Mutations in a minibinder against 3-hexulose-6-phosphate synthase

The target is 3-hexulose-6-phosphate synthase from Bacillota.

Target sequence: MSRPKLQLALDNHDLSSSLAAAQKSQSQVNVMEVGTILAVENGMKAVRIMKSLFPDHIVLADIRIIKAGGKLAKLAFDSGADWVTVISDASKDTIEAVVKEVKSRENKDVQIEINQTFTNEQTEYWRSLGITQLIYHRSSEVVEEEEKWSPEVINELKSLADKGFQLSITGGLSVDEIKLFKDVPVYCFIAGRKIANSPNPFQAAKEYKDEIIRVFG

Starting binder sequence: MESEEEEEEREERIEELADAFIDILKDAKDLSDEELLDALREQGVHDEVAEDFVFIVKTFYDDLKLETFRSAFIKLLRNDEDGEEDEEEEEE

Structure prediction before any mutation:
Amino acid sequence: MSRPKLQLALDNHDLSSSLAAAQKSQSQVNVMEVGTILAVENGMKAVRIMKSLFPDHIVLADIRIIKAGGKLAKLAFDSGADWVTVISDASKDTIEAVVKEVKSRENKDVQIEINQTFTNEQTEYWRSLGITQLIYHRSSEVVEEEEKWSPEVINELKSLADKGFQLSITGGLSVDEIKLFKDVPVYCFIAGRKIANSPNPFQAAKEYKDEIIRVFG
Amino acid sequence: MESEEEEEEREERIEELADAFIDILKDAKDLSDEELLDALREQGVHDEVAEDFVFIVKTFYDDLKLETFRSAFIKLLRNDEDGEEDEEEEEE
């Protein structure tokens, strides 16, 4: 059983400051995410530079594919991304086009970004395509302190993991919330602005890493 | 497609180019963005790679070791050379 990874989500518009935060925290994180806003503002330059500076990290292009999946996945992978994201609402044709790009390459992958709305039929379909990675994104529109990581959500995550999915958890996750997942085989925890916008990104990332170690061993 | 011998030659040329440009970086504080871009272009570096690398150099100037700049440059050069550039689907 591997310890959960830590992913740095860089979703500011400014590439230089995002790269500086990545450089300062790199020893504490496993995944470097080129966030949606960073990618929209800077294009694939953000992906190329991220992978060139951090070649031993997994680089995620969080481009949230919904259409043109083959072309967008190809563009991201050709730029150096290891992983791309697709929104669960994307058509089957779009998802299948992305999977085709993944399968035609070595060491690439796709993650499906879901929220609380998905069906068992969808999960069976994703598995039938060989998709193993899901990002559970807690929507900011529905986030309330007592409902964000309720027991019902935790049980849903356990159910997804029992189906064989590798789960990445995001949505304003704090260090103190990591312990809520102690009984979920989490694949990756995602933290963004709490690390990237910290006066000390190294220390902020270290606090997440240390808590992950404490909870999961 | 490319033979093992051809791949080795290409890698050697990439490394030689990186080493040559790292010597220029020892004086980079005295060079403008345009001067660095021009130096890279004179060595046959494609515009996209040159612009990405100058961005890295100017972003991190004194914060990274020369070895790190060299490794990043090599990575950018390798990604640019896919050996099949002219065999892309018809352009639109």
């Amino acid at each position: 059983m591997s310890r959960p990874k830590l992913q740095l989500a860089l979703d500011n518009h400014d590439l230089s400051s995002s790269l500086a935060a990545a450089q300062k925290s790199q020893s504490q994180v496993n995944v470097m995410e080129v966030g949606t806003i960073l990618a929209v503002e800077n294009g694939m330059k953000a992906v190329r530079i991220m992978k060139s500076l951090f070649p031993d990290h997994i680089v995620l292009a969080d481009i949230r594919i919904i259409k043109a999946g083959g072309k967008l996945a190809k563009l991201a992978f050709d730029s150096g991304a290891d992983w791309v994201t697709v929104i669960s609402d994307a058509s089957k044709d779009t998802i299948e086009a992305v999977v085709k790009e993944v399968k035609s390459r070595e060491n690439k992958d796709v993650q499906i970004e879901i929220n609380q709305t998905f069906t068992n039929e969808q999960t069976e379909y994703w598995r039938s395509l060989g998709i193993t990675q899901l990002i559970y994104h807690r929507s900011s529109e529905v986030v309330e302190e007592e409902e964000k990581w309720s027991p019902e959500v935790i049980n849903e995550l356990k159910s997804l993991a029992d189906k064989g999915f590798q789960l990445s958890i995001t949505g304003g996750l704090s260090v103190d919330e990591i312990k809520l997942f102690k009984d979920v085989p989490v694949y990756c925890f995602i933290a963004g602005r709490k690390i990237a916008n910290s006066p000390n990104p190294f220390q902020a990332a270290k606090e997440y890493k240390d808590e992950i170690i404490r909870v999961f061993g | 497609m490319e033979s093992e011998e051809e791949e080795e030659e290409r890698e050697e040329r990439i490394e030689e180019l990186a080493d040559a440009f790292i010597d220029i970086l020892k004086d980079a504080k005295d060079l403008s963005d345009e001067e660095l871009l021009d130096a890279l272009r004179e060595q046959g570096v494609h515009d996209e790679v040159a612009e990405d690398f100058v961005f890295i150099v100017k972003t991190f100037y004194d914060d990274l070791k020369l070895e790190t700049f060299r490794s990043a440059f090599i990575k950018l050069l390798r990604n640019d050379e896919d050996g099949e550039e002219d065999e892309e689907e018809e352009e639109e």

All structures here are modelled, and every statement about binding is a prediction drawn from a computed interface score, not a measurement.

The first mutant combines aspartate 52 to asparagine, leucine 64 to tyrosine and glutamate 92 to leucine, and is predicted to weaken binding greatly. In the starting design, the incumbent so far, Asp52 forms a salt bridge with target Arg48, Leu64 rests against target Gln23, and Glu92 has no lasting contact. The mutant cannot be placed reliably on the target. Losing the charge at 52 is a plausible cause, but the three mutations cannot be separated.

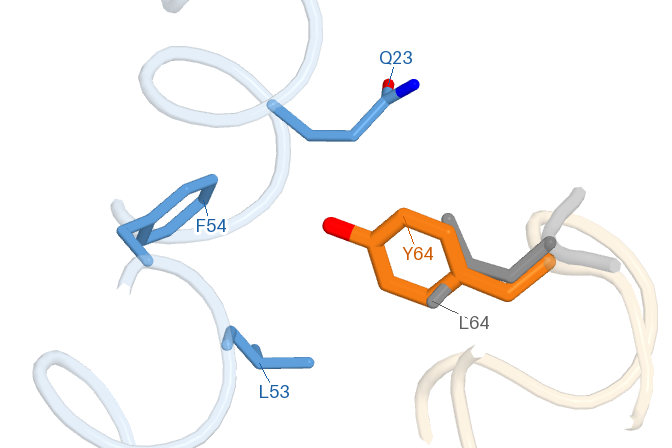
Leucine 64 to tyrosine near target Gln23, Leu53 and Phe54, with the old side chain gray, the new one orange and the target's residues blue. Here and below, any dashes link polar atoms that lie close in one sampled model; the text follows the consensus of the predictions, so the two can differ.

Aspartate 86 to arginine leaves the score essentially unchanged. The aspartate makes no regular contact, whereas the arginine forms a salt bridge with target Asp78 but also approaches the positive target Arg105. Attraction and repulsion may cancel.

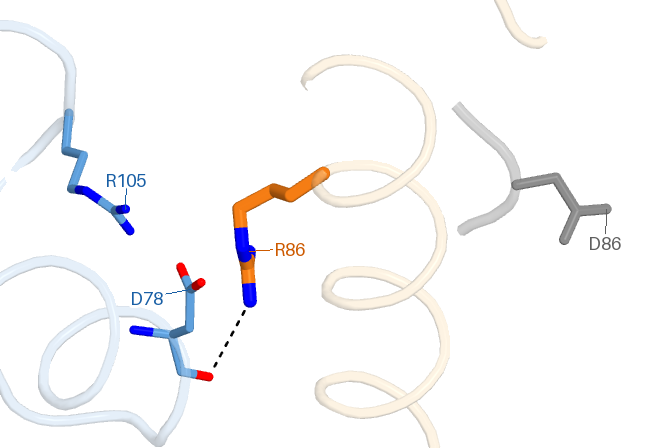
Aspartate 86 to arginine beside target Asp78 and Arg105, with the old binder overlaid on the new pose.

Asparagine 79 to isoleucine is predicted to strengthen binding. This position in the binder's fourth helix gives up a hydrogen bond to the backbone of target Asp78 and instead packs against target Ser79. Burying nonpolar surface may be worth more here than a hydrogen bond that water could also supply. The mutant becomes the incumbent.

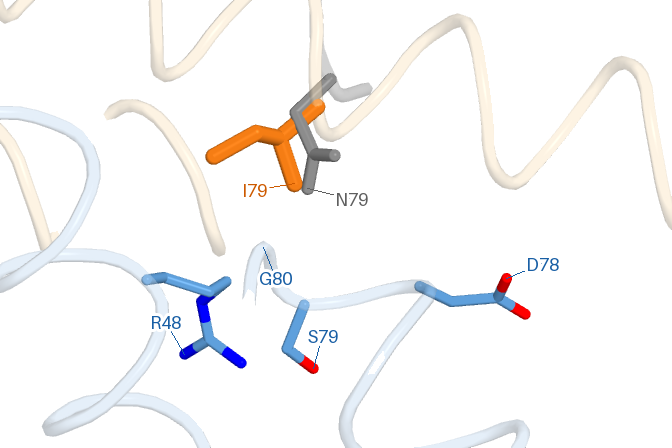
Asparagine 79 to isoleucine among target Arg48, Asp78, Ser79 and Gly80.

Phenylalanine 55 to tyrosine, in the third helix, scores about level with the incumbent. Both rings lie against target Leu15, Lys45 and Ile49, and tyrosine trades packing on target Ser16 for a hydrogen bond to its backbone. The hydroxyl seems to fit without net benefit, and Phe55 stays.

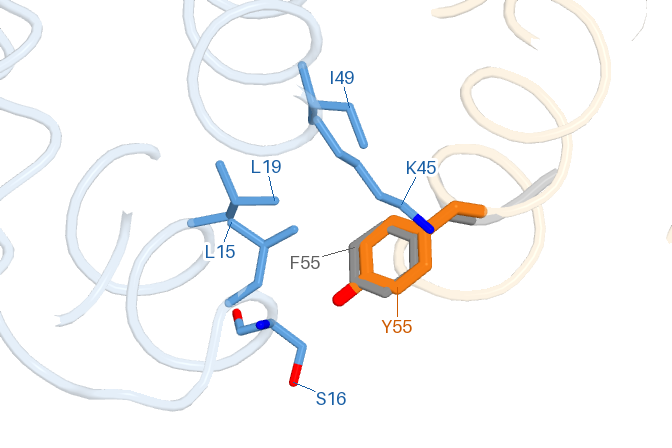
Phenylalanine 55 to tyrosine with target Leu15, Ser16, Lys45 and Ile49.

Leucine 76 to glutamate is far inferior by the score. The leucine sits against target Arg48 and Ser52, and the mutant has no dependable bound arrangement. Although a nearby arginine might seem to invite an acid, the site probably needs nonpolar packing and penalizes a partly buried charge.

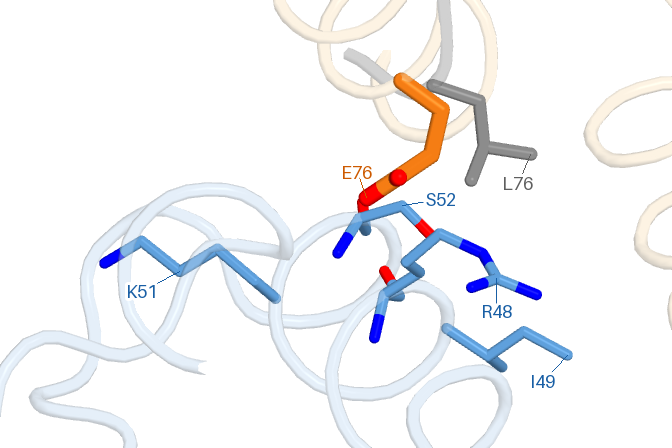
Leucine 76 to glutamate near target Arg48 and Ser52, with the mutant overlaid on the earlier design's pose.

For phenylalanine 55 to methionine, the prediction is much weaker binding. Methionine still reaches target Leu15, Ser16 and Ile49 but loses target Lys45. Since tyrosine is tolerated, the site appears to need the broad face of an aromatic ring, which a thin, flexible chain cannot replace.

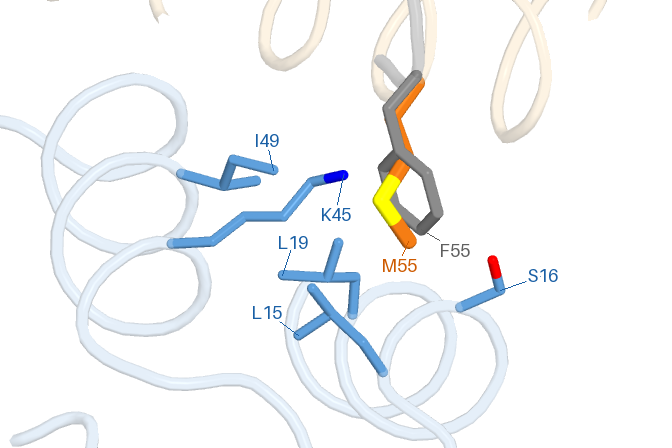
Phenylalanine 55 to methionine with target Leu15, Ser16, Lys45 and Ile49.

Phenylalanine 60 to methionine makes no appreciable difference to the score. The new side chain keeps target Leu19, Gln23 and Leu53 while losing target Ala20. This ring is evidently more dispensable than its neighbour at 55, but the incumbent is retained.

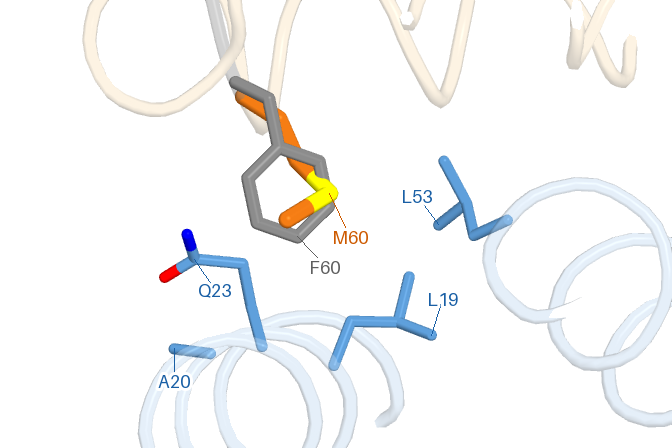
Phenylalanine 60 to methionine against target Leu19, Ala20, Gln23 and Leu53.

Isoleucine 56 to proline is predicted to weaken binding severely. The isoleucine meets the hydrophobic target residues Ile49 and Leu53, and the mutant yields no trustworthy complex. Proline lacks the amide hydrogen that a helix needs, so it probably distorts the third helix as well as removing this packing.

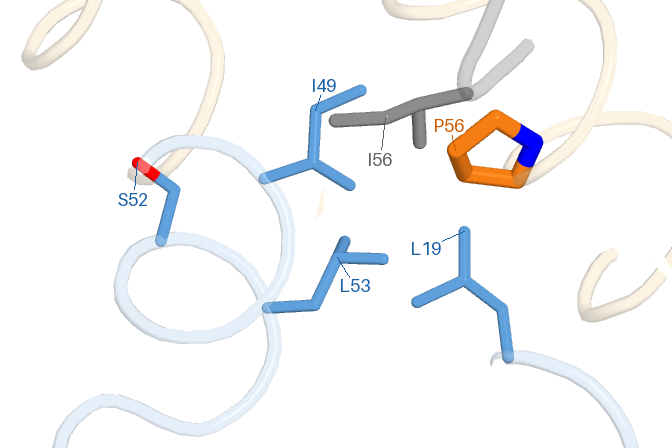
Isoleucine 56 to proline near target Ile49 and Leu53.

A mutant carrying glutamate 48 to aspartate, aspartate 52 to leucine and aspartate 86 to lysine is markedly inferior by the score. In the incumbent, Glu48 and Asp52 both pair with target Arg48, while Asp86 lies near the like-charged target Asp78. No convincing placement emerges for the mutant. Shortening one acid and removing the other could leave the arginine poorly paired. As in the first mutant, Asp52 is lost, which implicates it without isolating it.

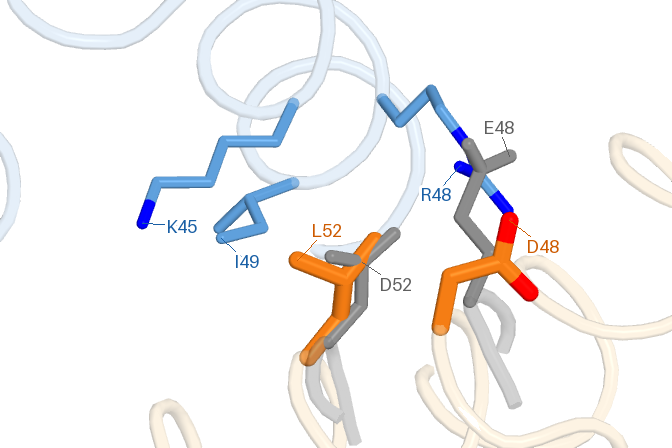
Aspartate 52 to leucine and glutamate 48 to aspartate near target Lys45, Arg48 and Ile49.

With glutamate 48 to isoleucine, predicted binding is about the same. The salt bridge to target Arg48 disappears, but isoleucine still lies along that side chain. The charge thus seems expendable, perhaps because binder Asp52 remains. The mutation is not kept.

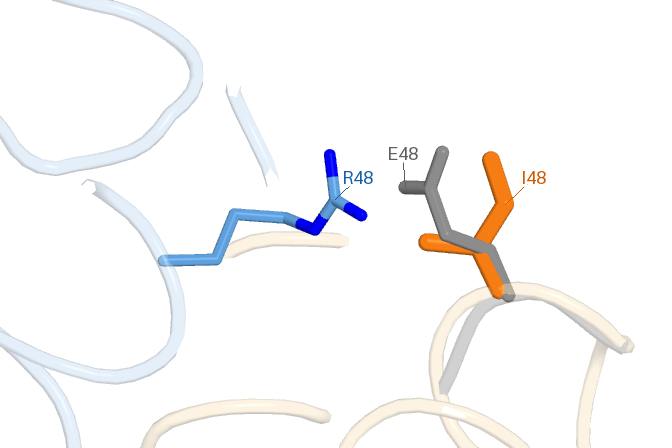
Glutamate 48 to isoleucine beside target Arg48.

Phenylalanine 60 to arginine is neither superior nor inferior by the score. Arginine gives up target Leu19 and Leu53, keeps target Ala20 and hydrogen bonds to target Gln23, as does the backbone of binder Asp63. Polar contacts may compensate for lost packing, and Phe60 remains for now.

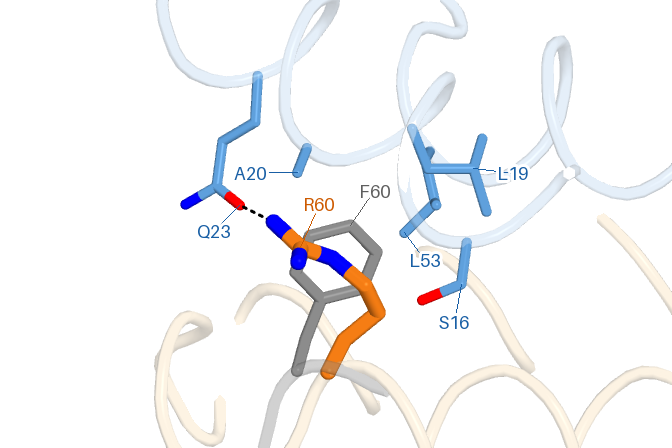
Phenylalanine 60 to arginine with target Leu19, Ala20, Gln23 and Leu53.

Leucine 76 to tyrosine is predicted to weaken binding sharply. Tyrosine preserves the packing on target Arg48 and Ser52 and adds hydrogen bonds to both, so its own contacts do not explain the result. Nearby contacts shift, however, and binder Ile56 parts from target Leu53, suggesting that the bulky ring disturbs how the helices sit.

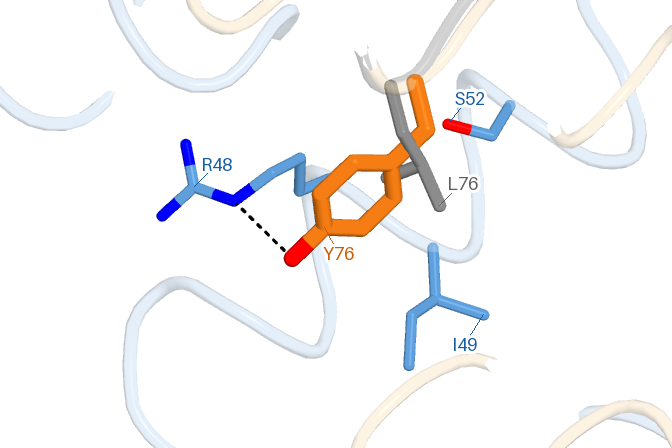
Leucine 76 to tyrosine with target Arg48, Ile49 and Ser52.

Leucine 76 to methionine is also inferior by the score, though less drastically. Methionine touches target Ser52 but no longer target Arg48. Taken with the glutamate and tyrosine mutants, this points to a site suited to leucine's compact, branched, nonpolar shape.

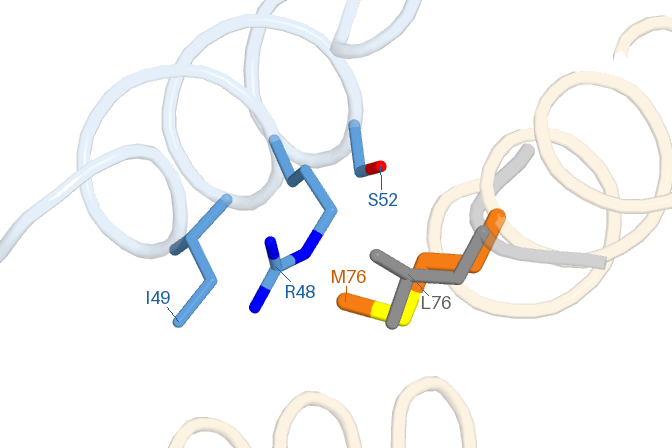
Leucine 76 to methionine with target Arg48, Ile49 and Ser52.

Together, phenylalanine 60 to methionine, lysine 75 to asparagine and aspartate 86 to arginine are predicted to strengthen binding. Met60 again keeps target Leu19, Gln23 and Leu53. Where Lys75 lay against target Lys51 and Ser52, Asn75 hydrogen bonds to the backbone of Ser52 and packs against it and target Pro55. Arg86 escapes the aspartate's repulsion from target Asp78 and lies against target Arg105 despite their shared charge, while binder Glu90 reaches target Lys74. The mutations at 60 and 86 are each neutral alone in earlier designs, which hints at Asn75, but it is never tested singly and the gain belongs to the set. All three enter the incumbent.

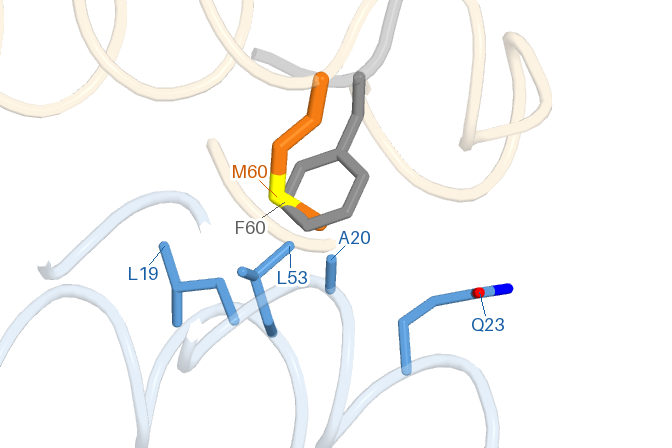
Phenylalanine 60 to methionine, one of three mutations in this mutant, with target Leu19, Ala20, Gln23 and Leu53.

Glycine 83 to alanine is superior by the score. Glycine offers the target no consistent contact, whereas the added methyl group meets target Asp78, although binder Glu90 loses its packing on target Lys74. Alanine may both fill a small gap and steady the fourth helix, since it favors helical structure more than glycine does. It is carried forward.

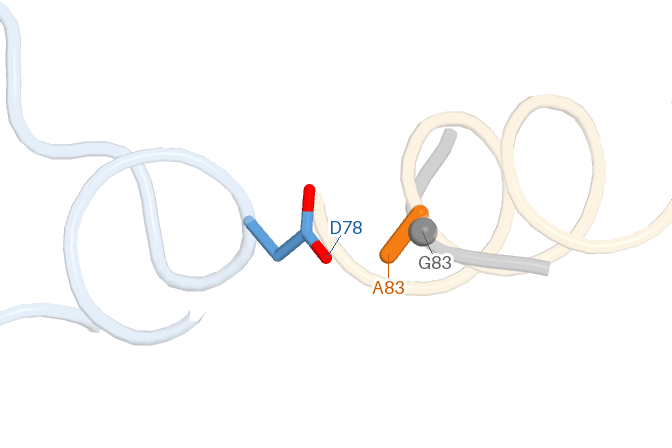
Glycine 83 to alanine beside target Asp78.

Isoleucine 74 to valine leaves predicted binding much as it is. Neither residue engages the target, so trimming a methyl group probably goes unnoticed at the interface. The incumbent stands.

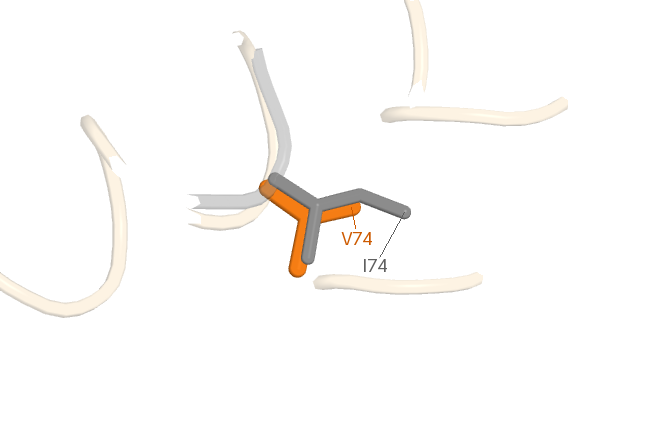
Isoleucine 74 to valine, with no target residue near enough to draw.

The score is likewise indifferent to phenylalanine 73 to leucine. This position also makes no sustained contact with the target, and the smaller hydrophobic residue presumably serves the fold adequately. Phe73 is kept.

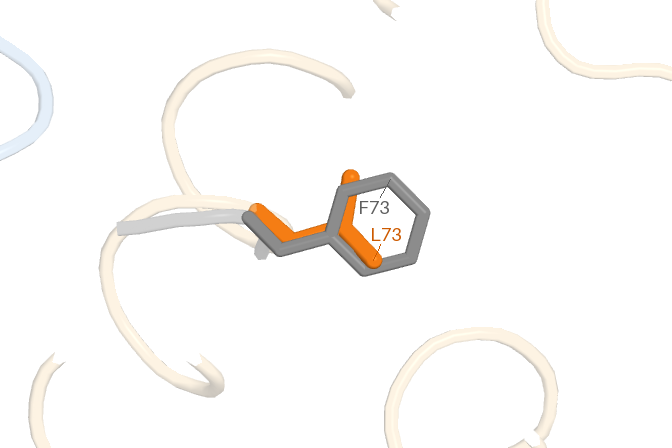
Phenylalanine 73 to leucine, with no target residue within drawing range.

Combining aspartate 47 to lysine, glutamate 48 to isoleucine and threonine 59 to serine produces no clear change in predicted binding. Position 47 stays out of contact, Ile48 again keeps the packing on target Arg48 without the salt bridge, and position 59 only grazes target Ser16 with either side chain. None is adopted.

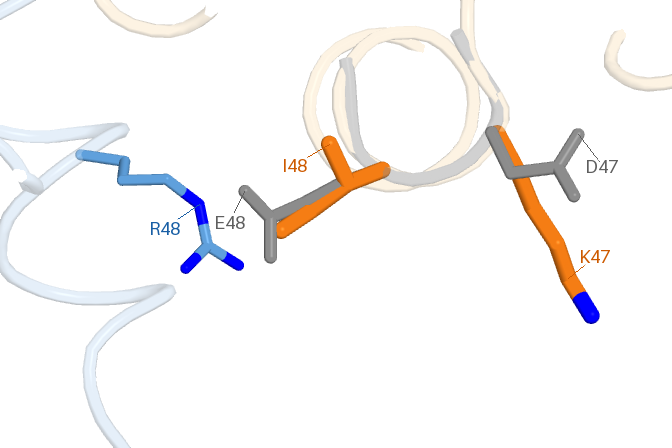
Glutamate 48 to isoleucine and aspartate 47 to lysine, with target Arg48.

The best design therefore carries Met60, Asn75, Ile79, Ala83 and Arg86. It is far superior to the starting design by the score, and its interface is modelled with confidence.

Final binder sequence: MESEEEEEEREERIEELADAFIDILKDAKDLSDEELLDALREQGVHDEVAEDFVFIVKTMYDDLKLETFRSAFINLLRIDEDAEEREEEEEE

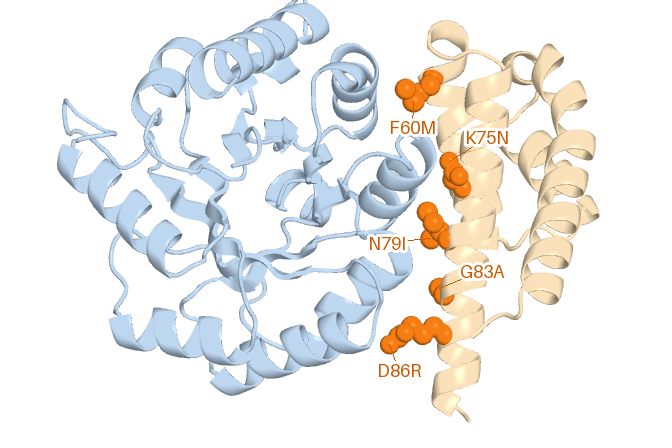
The final complex, with the target pale blue, the binder pale orange and the side chains that differ from the start as orange spheres.

Against this target, the predictions favor a nonpolar centre on the binder's third and fourth helices. Position 55 needs an aromatic ring over target Leu15, Lys45 and Ile49, position 56 appears to need a helix-compatible hydrophobic residue against target Ile49 and Leu53, and position 76 prefers leucine against target Arg48 and Ser52. An acid at 52, paired with target Arg48, is worth preserving, although the evidence comes only from combined mutations. Further along, the predictions favor isoleucine at 79 against target Lys51 and Ser79, alanine at 83 against target Asp78, and Asn75 in company with Met60 and Arg86. Positions 48 and 60 accept quite different side chains, and 73 and 74 tolerate smaller hydrophobic ones. The substitutions to avoid are proline at 56, methionine at 55, and glutamate, tyrosine or methionine at 76. Across these mutants, a new hydrogen bond or salt bridge does not by itself ensure stronger predicted binding, and a close fit appears to matter more.